Substitutions in a minibinder against a Methanothrix ArnR1-like protein

The target is the ArnR1-like winged helix-turn-helix domain-containing protein from unclassified Methanothrix.

Target sequence: MPSRRSRDQLVCIILTICLGEGATKTKIIYDAGLNFNTVKSYLGLLIRKGLIEVVQGDLIRYKTTPKGEKALRCLKELEAIYS

Starting minibinder sequence: MSKEIKKELLERIIEKGATLSDVADVFDEIELEYGIDEEEEDPYYGFFDEILRKLKNKTKKERIKILLSLMQ

Co-folded model of the target and the binder:
Amino acid sequence: MPSRRSRDQLVCIILTICLGEGATKTKIIYDAGLNFNTVKSYLGLLIRKGLIEVVQGDLIRYKTTPKGEKALRCLKELEAIYS
Amino acid sequence: MSKEIKKELLERIIEKGATLSDVADVFDEIELEYGIDEEEEDPYYGFFDEILRKLKNKTKKERIKILLSLMQ
Repeated sequence: MPSRRSRDQLVCIILTICLGEGATKTKIIYDAGLNFNTVKSYLGLLIRKGLIEVVQGDLIRYKTTPKGEKALRCLKELEAIYS
Repeated sequence: MSKEIKKELLERIIEKGATLSDVADVFDEIELEYGIDEEEEDPYYGFFDEILRKLKNKTKKERIKILLSLMQ
């Protein structure tokens, strides 16, 4: 069975879920298969690094920024090298 | 988190059909309607975590029983 997902894998998953129009917290938790505290921690980090932005509206959404898209591409390239 | 909001969450989840996607939708709907302040965020999403965990790999009939038991 696969081992525990790495930090970089979780960052990739969250950045992917938040592409396009973005996602609410419930959708990130549900789609990533993570608990709330883990998602909250990763969102905090990604926002501080400018990889995700908060989109204000009736519900708050988390959207991958252009910098986040670049980071996602870099992480995927690095993963391909190590495979 | 108030007992009224908890009860309403559970009632709406049952009404929608108790899929995990329904749970996520209902929590979003309630957050939109009532707002969730910073003090209520951890218990609110903690309850979301709890429901997802309890309903995982259950039949619809089992899910309805679990949700009804949580309303008490």

Every structure and binding effect described here is computed, and none has been measured.

The first mutant puts aspartate in place of Glu41 and asparagine in place of Asp42, both on the binder's third helix. Glu41 forms salt bridges with the target's Lys25 and Lys40 and rests against its Phe36, while Asp42 also pairs with Lys40. Against the target, these substitutions are predicted to make for an essentially unchanged binder, so the starting design remains the current lead. Asp41 holds no lasting contact, and Asn42 only grazes target Phe36. Since the salt bridges vanish at no evident cost, they probably contribute little, as is common for ion pairs that compete with water.

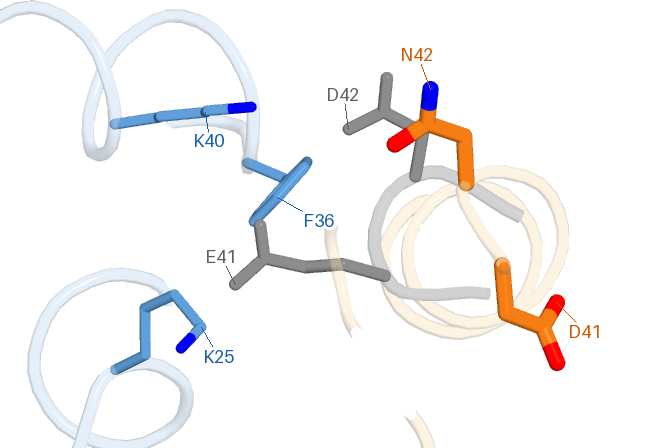
Aspartate in place of Glu41 and asparagine in place of Asp42, with old side chains in gray, new ones in orange, and target Lys25, Phe36 and Lys40 in blue. Each close-up shows one of several predicted models, with close polar atoms joined by dashes; the discussion ignores those that don't recur across predictions.

Next come tyrosine in place of Glu41 and alanine in place of Phe48. Glu41 reaches the target's lysines, and Phe48, further along the same helix, sits against target Thr26 and Ile29. The mutant is predicted to bind far worse, and it cannot be placed reliably on the target. Glu41 has just given up its contacts harmlessly, so loss of the phenyl ring is the likelier cause, although the tyrosine could also contribute.

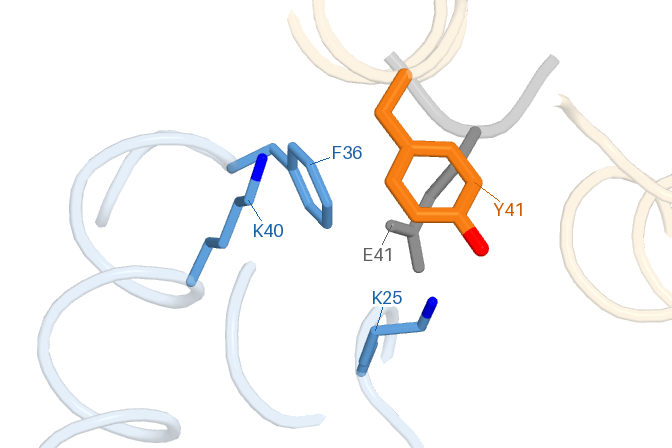
Tyrosine in place of Glu41, beside target Lys25, Phe36 and Lys40.

Another mutant combines methionine in place of Leu32 with threonine in place of the salt-bridging Glu41. Leu32, on the binder's second helix, leans on the target loop that carries Asp58 and Leu59. Computed binding is much lower. With no trustworthy complex to inspect, the cause stays open: a longer side chain may fit the loop poorly, or the beta-branched threonine may unsettle its helix.

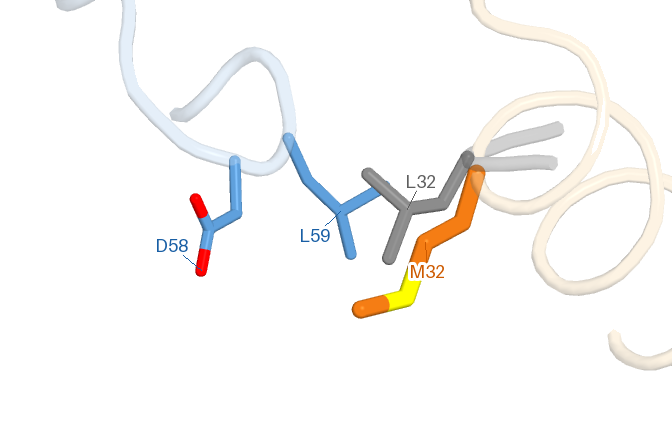
Methionine in place of Leu32, beside target Asp58 and Leu59.

Valine in place of Leu32 is then paired with arginine in place of Tyr34. Leu32 meets that same target loop, whereas Tyr34, also on the second helix, has no regular partner on the target. The pair makes for a better predicted binder and becomes the current lead. Val32 keeps the contact with target Leu59 but not Asp58, Arg34 stays out of the interface, and binder Asp28 loses its salt bridge to target Lys27. These contacts do not explain the gain, and neither substitution can be credited alone.

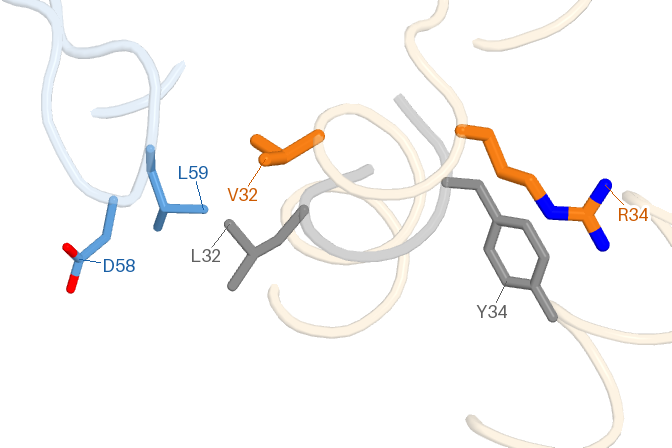
Valine in place of Leu32 and arginine in place of Tyr34, with target Asp58 and Leu59.

On that background, a mutant takes asparagine in place of Asp28, methionine in place of Phe48 and serine in place of Asp49. Asp28, on the second helix, hydrogen-bonds to target Thr24 and Thr26 and touches Leu59. Phe48 covers target Thr26 and Ile29, while Asp49 lies against target Asn35 and hydrogen-bonds to the backbone of Phe36. The modelled interface binds far worse, and no dependable arrangement emerges. Carboxylates are strong acceptors for hydroxyls and backbone amides, so neutral replacements may weaken these bonds, but the loss of the ring could matter as much.

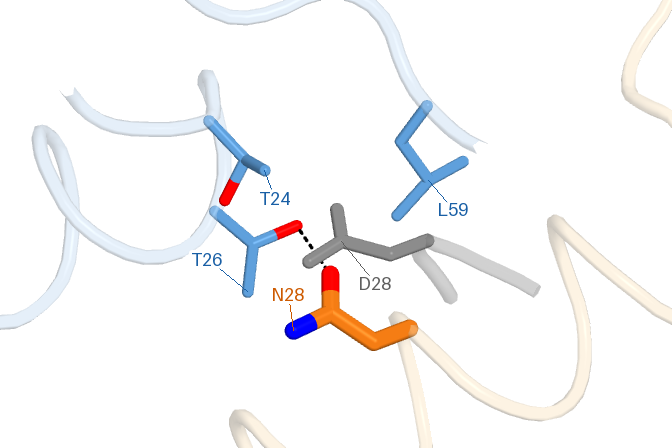
Asparagine in place of Asp28, beside target Thr24, Thr26 and Leu59.

The next substitutions are phenylalanine in place of Leu55, on the binder's third helix, and arginine in place of Lys60, on its fourth. Neither original residue consistently touches the target. Predicted binding is higher, and both substitutions join the current lead. The new side chains make no steady contact either, so any benefit is presumably indirect, perhaps through the way the binder's own helices fit together.

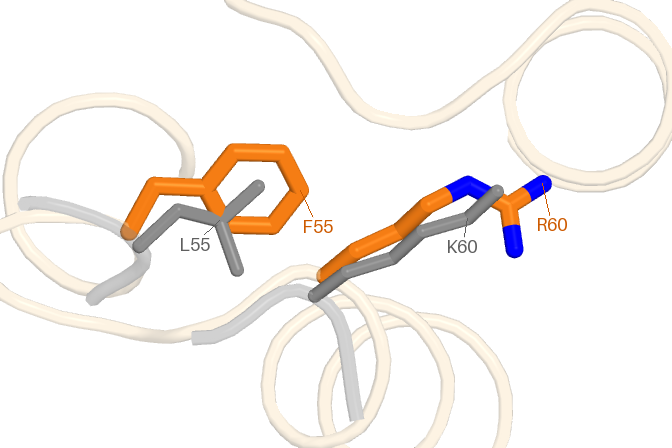
Phenylalanine in place of Leu55 and arginine in place of Lys60, with no target residue near enough to draw.

Phenylalanine in place of Glu29 comes together with tyrosine in place of Phe48. Binder Glu29 just brushes target Leu59, and Phe48 lies on target Thr26 and Ile29. The result is expected to be a far worse binder, and its position on the target is uncertain. A hydroxyl pushed against a largely nonpolar patch could be costly, though exchanging a charge for an aromatic ring at position 29 may do its own harm.

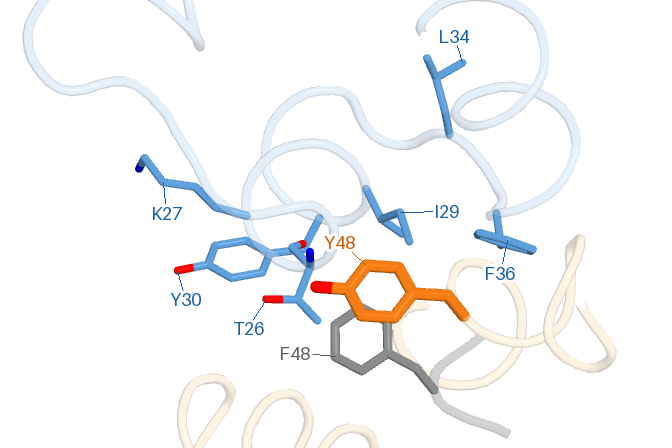
Tyrosine in place of Phe48, overlaid on the earlier design's pose near target Thr26, Ile29, Tyr30 and Phe36.

A triple mutant has leucine in place of Phe27, leucine back in place of Val32 and tryptophan in place of Tyr45. In the current lead, Phe27 skims target Thr26, Val32 contacts target Leu59 and Ile60, and Tyr45, on the third helix, nestles against target Lys25, Thr26 and Phe36. This variant is computed to bind far worse, with no well-defined complex. The starting design accommodates Leu32, so suspicion falls more on the bulky indole, or on lost support from Phe27 within the binder.

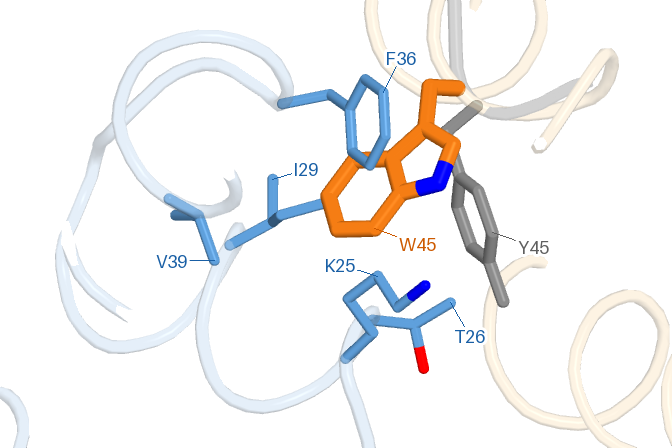
Tryptophan in place of Tyr45, overlaid on the earlier design's pose near target Lys25, Thr26, Ile29 and Phe36.

Isoleucine in place of Leu20 is tried with threonine in place of Tyr45. Leu20, on the second helix, makes only glancing contact with target Tyr30, while Tyr45 spans target Lys25, Thr26 and Phe36. Predicted binding drops sharply, and the new contacts cannot be assigned. Threonine is probably too short to cover the surface that the ring did, and both replacements are beta-branched, which helices tend to disfavor.

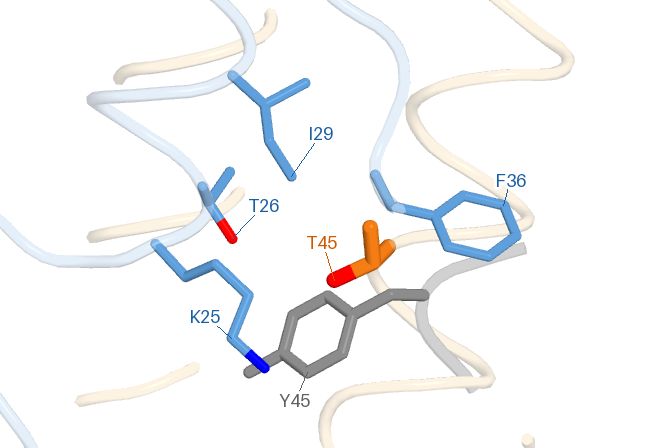
Threonine in place of Tyr45, with target Lys25, Thr26, Ile29 and Phe36.

A single substitution follows, methionine in place of Ala24 on the binder's second helix. The alanine methyl scarcely reaches target Thr26. Against the target, methionine makes for a better binder in the prediction, and it is carried forward. Met24 lies across target Thr26, Lys27 and Tyr30, and binder Glu31 gains a salt bridge to target Lys25. Here the credit belongs to one substitution, most likely because a long, flexible, nonpolar side chain fills space that alanine leaves empty.

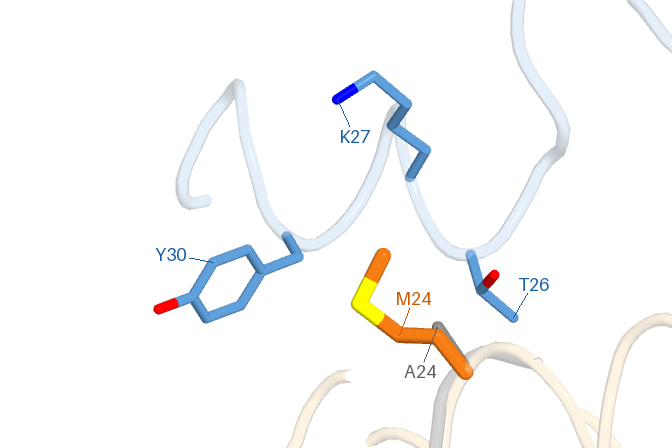
Methionine in place of Ala24, with target Thr26, Lys27 and Tyr30.

The next mutant has isoleucine in place of Met24 and tryptophan in place of Phe48. Both outgoing residues touch target Thr26, with the methionine extending to its Lys27 and Tyr30 and the phenylalanine to its Ile29. The interface is predicted to bind far worse. Ile24 retains only a faint contact with Thr26, whereas Trp48 still meets Thr26 and Ile29. The visible loss is at position 24, suggesting that reach matters as well as hydrophobicity, but the larger ring may fit less well despite keeping its partners.

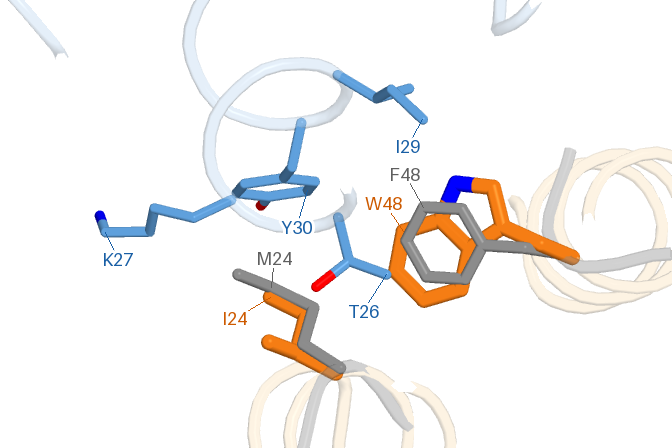
Tryptophan in place of Phe48 and isoleucine in place of Met24, with target Thr26, Lys27, Ile29 and Tyr30.

Lysine in place of Glu29 is combined with leucine in place of Glu41. Glu29 sits at the fringe of target Leu59, and in the current lead Glu41 pairs with target Lys25 and touches Phe36. Computed binding is about steady, and neither substitution is kept. Lys29 remains marginal to Leu59, and Leu41 hardly meets Phe36. Again the salt bridge from position 41 looks dispensable, and position 29 seems to tolerate either charge.

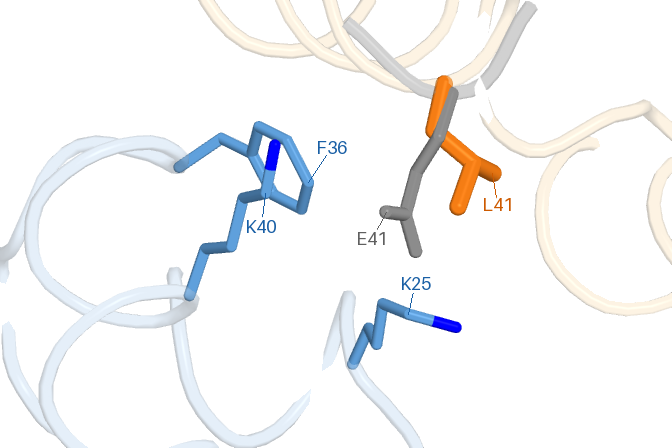
Leucine in place of Glu41, with target Lys25, Phe36 and Lys40.

Then come glutamine in place of Asp28, aspartate in place of Glu29 and proline in place of Glu41. Asp28 supplies the hydrogen bonds to target Thr24 and Thr26, Glu29 grazes target Leu59, and Glu41 meets target Lys25 and Phe36. Together the substitutions make for a far worse predicted binder, with no credible bound geometry. Glutamine may overshoot the threonine hydroxyls, and proline, lacking an amide hydrogen, may distort the third helix. Either could account for the loss.

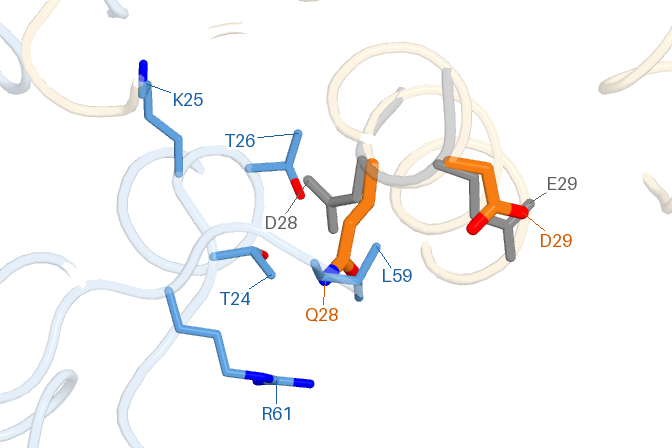
Glutamine in place of Asp28 and aspartate in place of Glu29, overlaid on the earlier design's pose near target Thr24, Thr26 and Leu59.

Another mutant carries histidine in place of Met24 and isoleucine in place of Asp49. Met24 covers target Thr26, Lys27 and Tyr30, while Asp49 sits against target Asn35 and Phe36 and bonds to the latter's backbone. As modelled, it binds far worse. His24 hydrogen-bonds to Thr26 and touches Tyr30 but misses Lys27, and Ile49 contacts target Ile29 instead of the aspartate's partners. Elsewhere, binder Leu20 leaves target Tyr30, binder Tyr45 picks up target Ile29, and binder Glu38 takes over from Asp42 at target Lys40. The binder seems to shift, plausibly because the isoleucine side chain cannot make the backbone hydrogen bond, though histidine may share the blame.

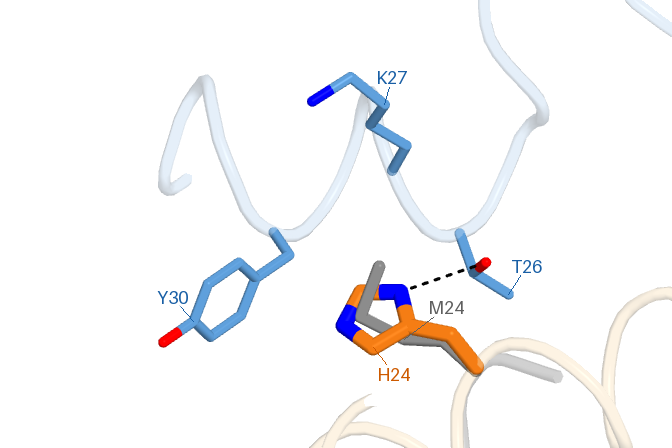
Histidine in place of Met24, with target Thr26, Lys27 and Tyr30.

Tryptophan in place of Leu20, tyrosine in place of Glu41 and lysine in place of Tyr45 are tested together. Leu20 rests on target Tyr30, and both Glu41 and Tyr45 contact target Lys25 and Phe36. Expected binding is much lower, and the binder finds no convincing seat. Lysine at position 45 would remove an aromatic face and bring positive charge near target Lys25, a reasonable explanation that cannot be separated from the added bulk at the other sites.

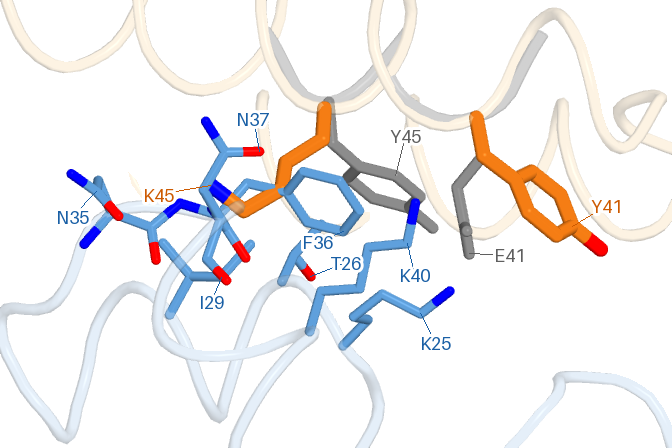
Lysine in place of Tyr45 and tyrosine in place of Glu41, overlaid on the earlier design's pose near target Lys25, Phe36 and Lys40.

The next mutant has methionine in place of Leu20, phenylalanine in place of Tyr44 and lysine in place of Arg63. Leu20 touches target Tyr30, while Tyr44 on the third helix and Arg63 on the fourth have no persistent target contact. These substitutions are predicted to make for a better binder, which becomes the current lead. Met20 still lies on Tyr30, and Phe44 and Lys63 stay clear of the target. Methionine often sits well against aromatic rings, but the partners are unchanged and the gain could equally arise within the binder.

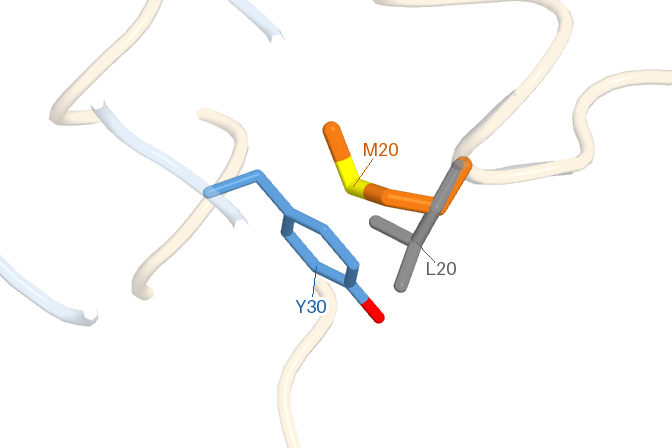
Methionine in place of Leu20, beside target Tyr30.

Along the third helix, a further mutant puts glutamate in place of Tyr45, threonine in place of Phe48 and tryptophan in place of Asp49. The original rings cover target Lys25, Phe36, Thr26 and Ile29, and the aspartate holds the Phe36 backbone. This variant is predicted to bind far worse, and its placement is too uncertain to read contacts from. Removing the aromatic packing and the hydrogen bond together probably leaves this helix with little grip.

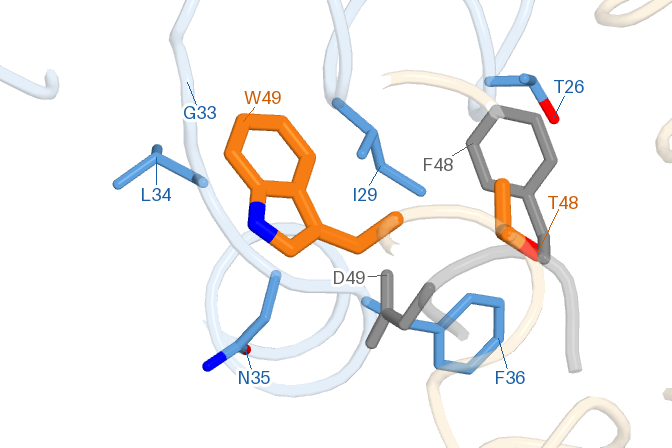
Tryptophan in place of Asp49 and threonine in place of Phe48, near target Thr26, Ile29, Asn35 and Phe36.

The best design overall is therefore the current lead, which differs from the start by Met20, Met24, Val32, Arg34, Phe44, Phe55, Arg60 and Lys63. It is predicted to bind far better than the starting design, and its interface is modelled with confidence.

Final sequence: MSKEIKKELLERIIEKGATMSDVMDVFDEIEVERGIDEEEEDPFYGFFDEILRKFKNKTRKEKIKILLSLMQ

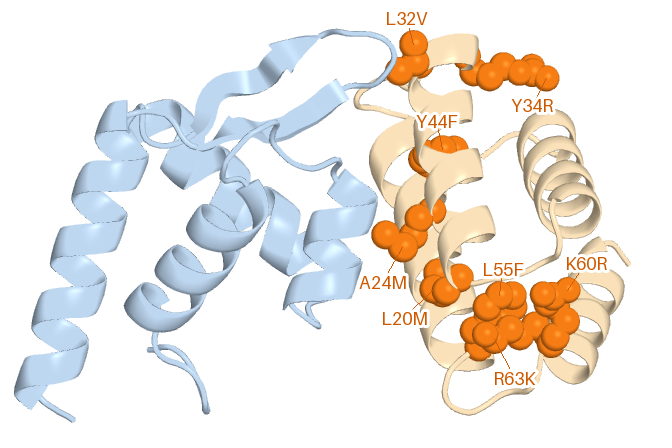
The whole final complex, with the target in pale blue, the binder in pale orange and the side chains that differ from the start as orange spheres.

The predictions favor a binder whose second and third helices cover the target's Thr26, Ile29, Tyr30 and Phe36 with nonpolar side chains, flanked by short hydrogen-bond acceptors. The clearest preference is for a long, flexible methionine at binder position 24, reaching across target Thr26, Lys27 and Tyr30. In the best design, binder Met20 and Leu52 also lie against Tyr30, a compact Val32 meets target Leu59 and Ile60, and binder Glu31 touches Ile60. The predictions also favor keeping the binder's aromatic Tyr45 and Phe48, its Asp28 for target Thr24 and Thr26, and its Asp49 for the target's Phe36 backbone. Every mutant that alters one of these four is computed to bind far worse, although none is changed alone.

The things to avoid, by the same predictions, are resizing those rings or making them more polar, replacing those aspartates, and putting a short or rigid side chain at position 24. Salt bridges from binder positions 41 and 42 appear optional, though mutants with tyrosine, threonine or proline at 41 all fare badly in combination with other changes. Positions away from the interface deserve attention too, since Phe55 and Arg60 together raise predicted binding without any steady contact with the target.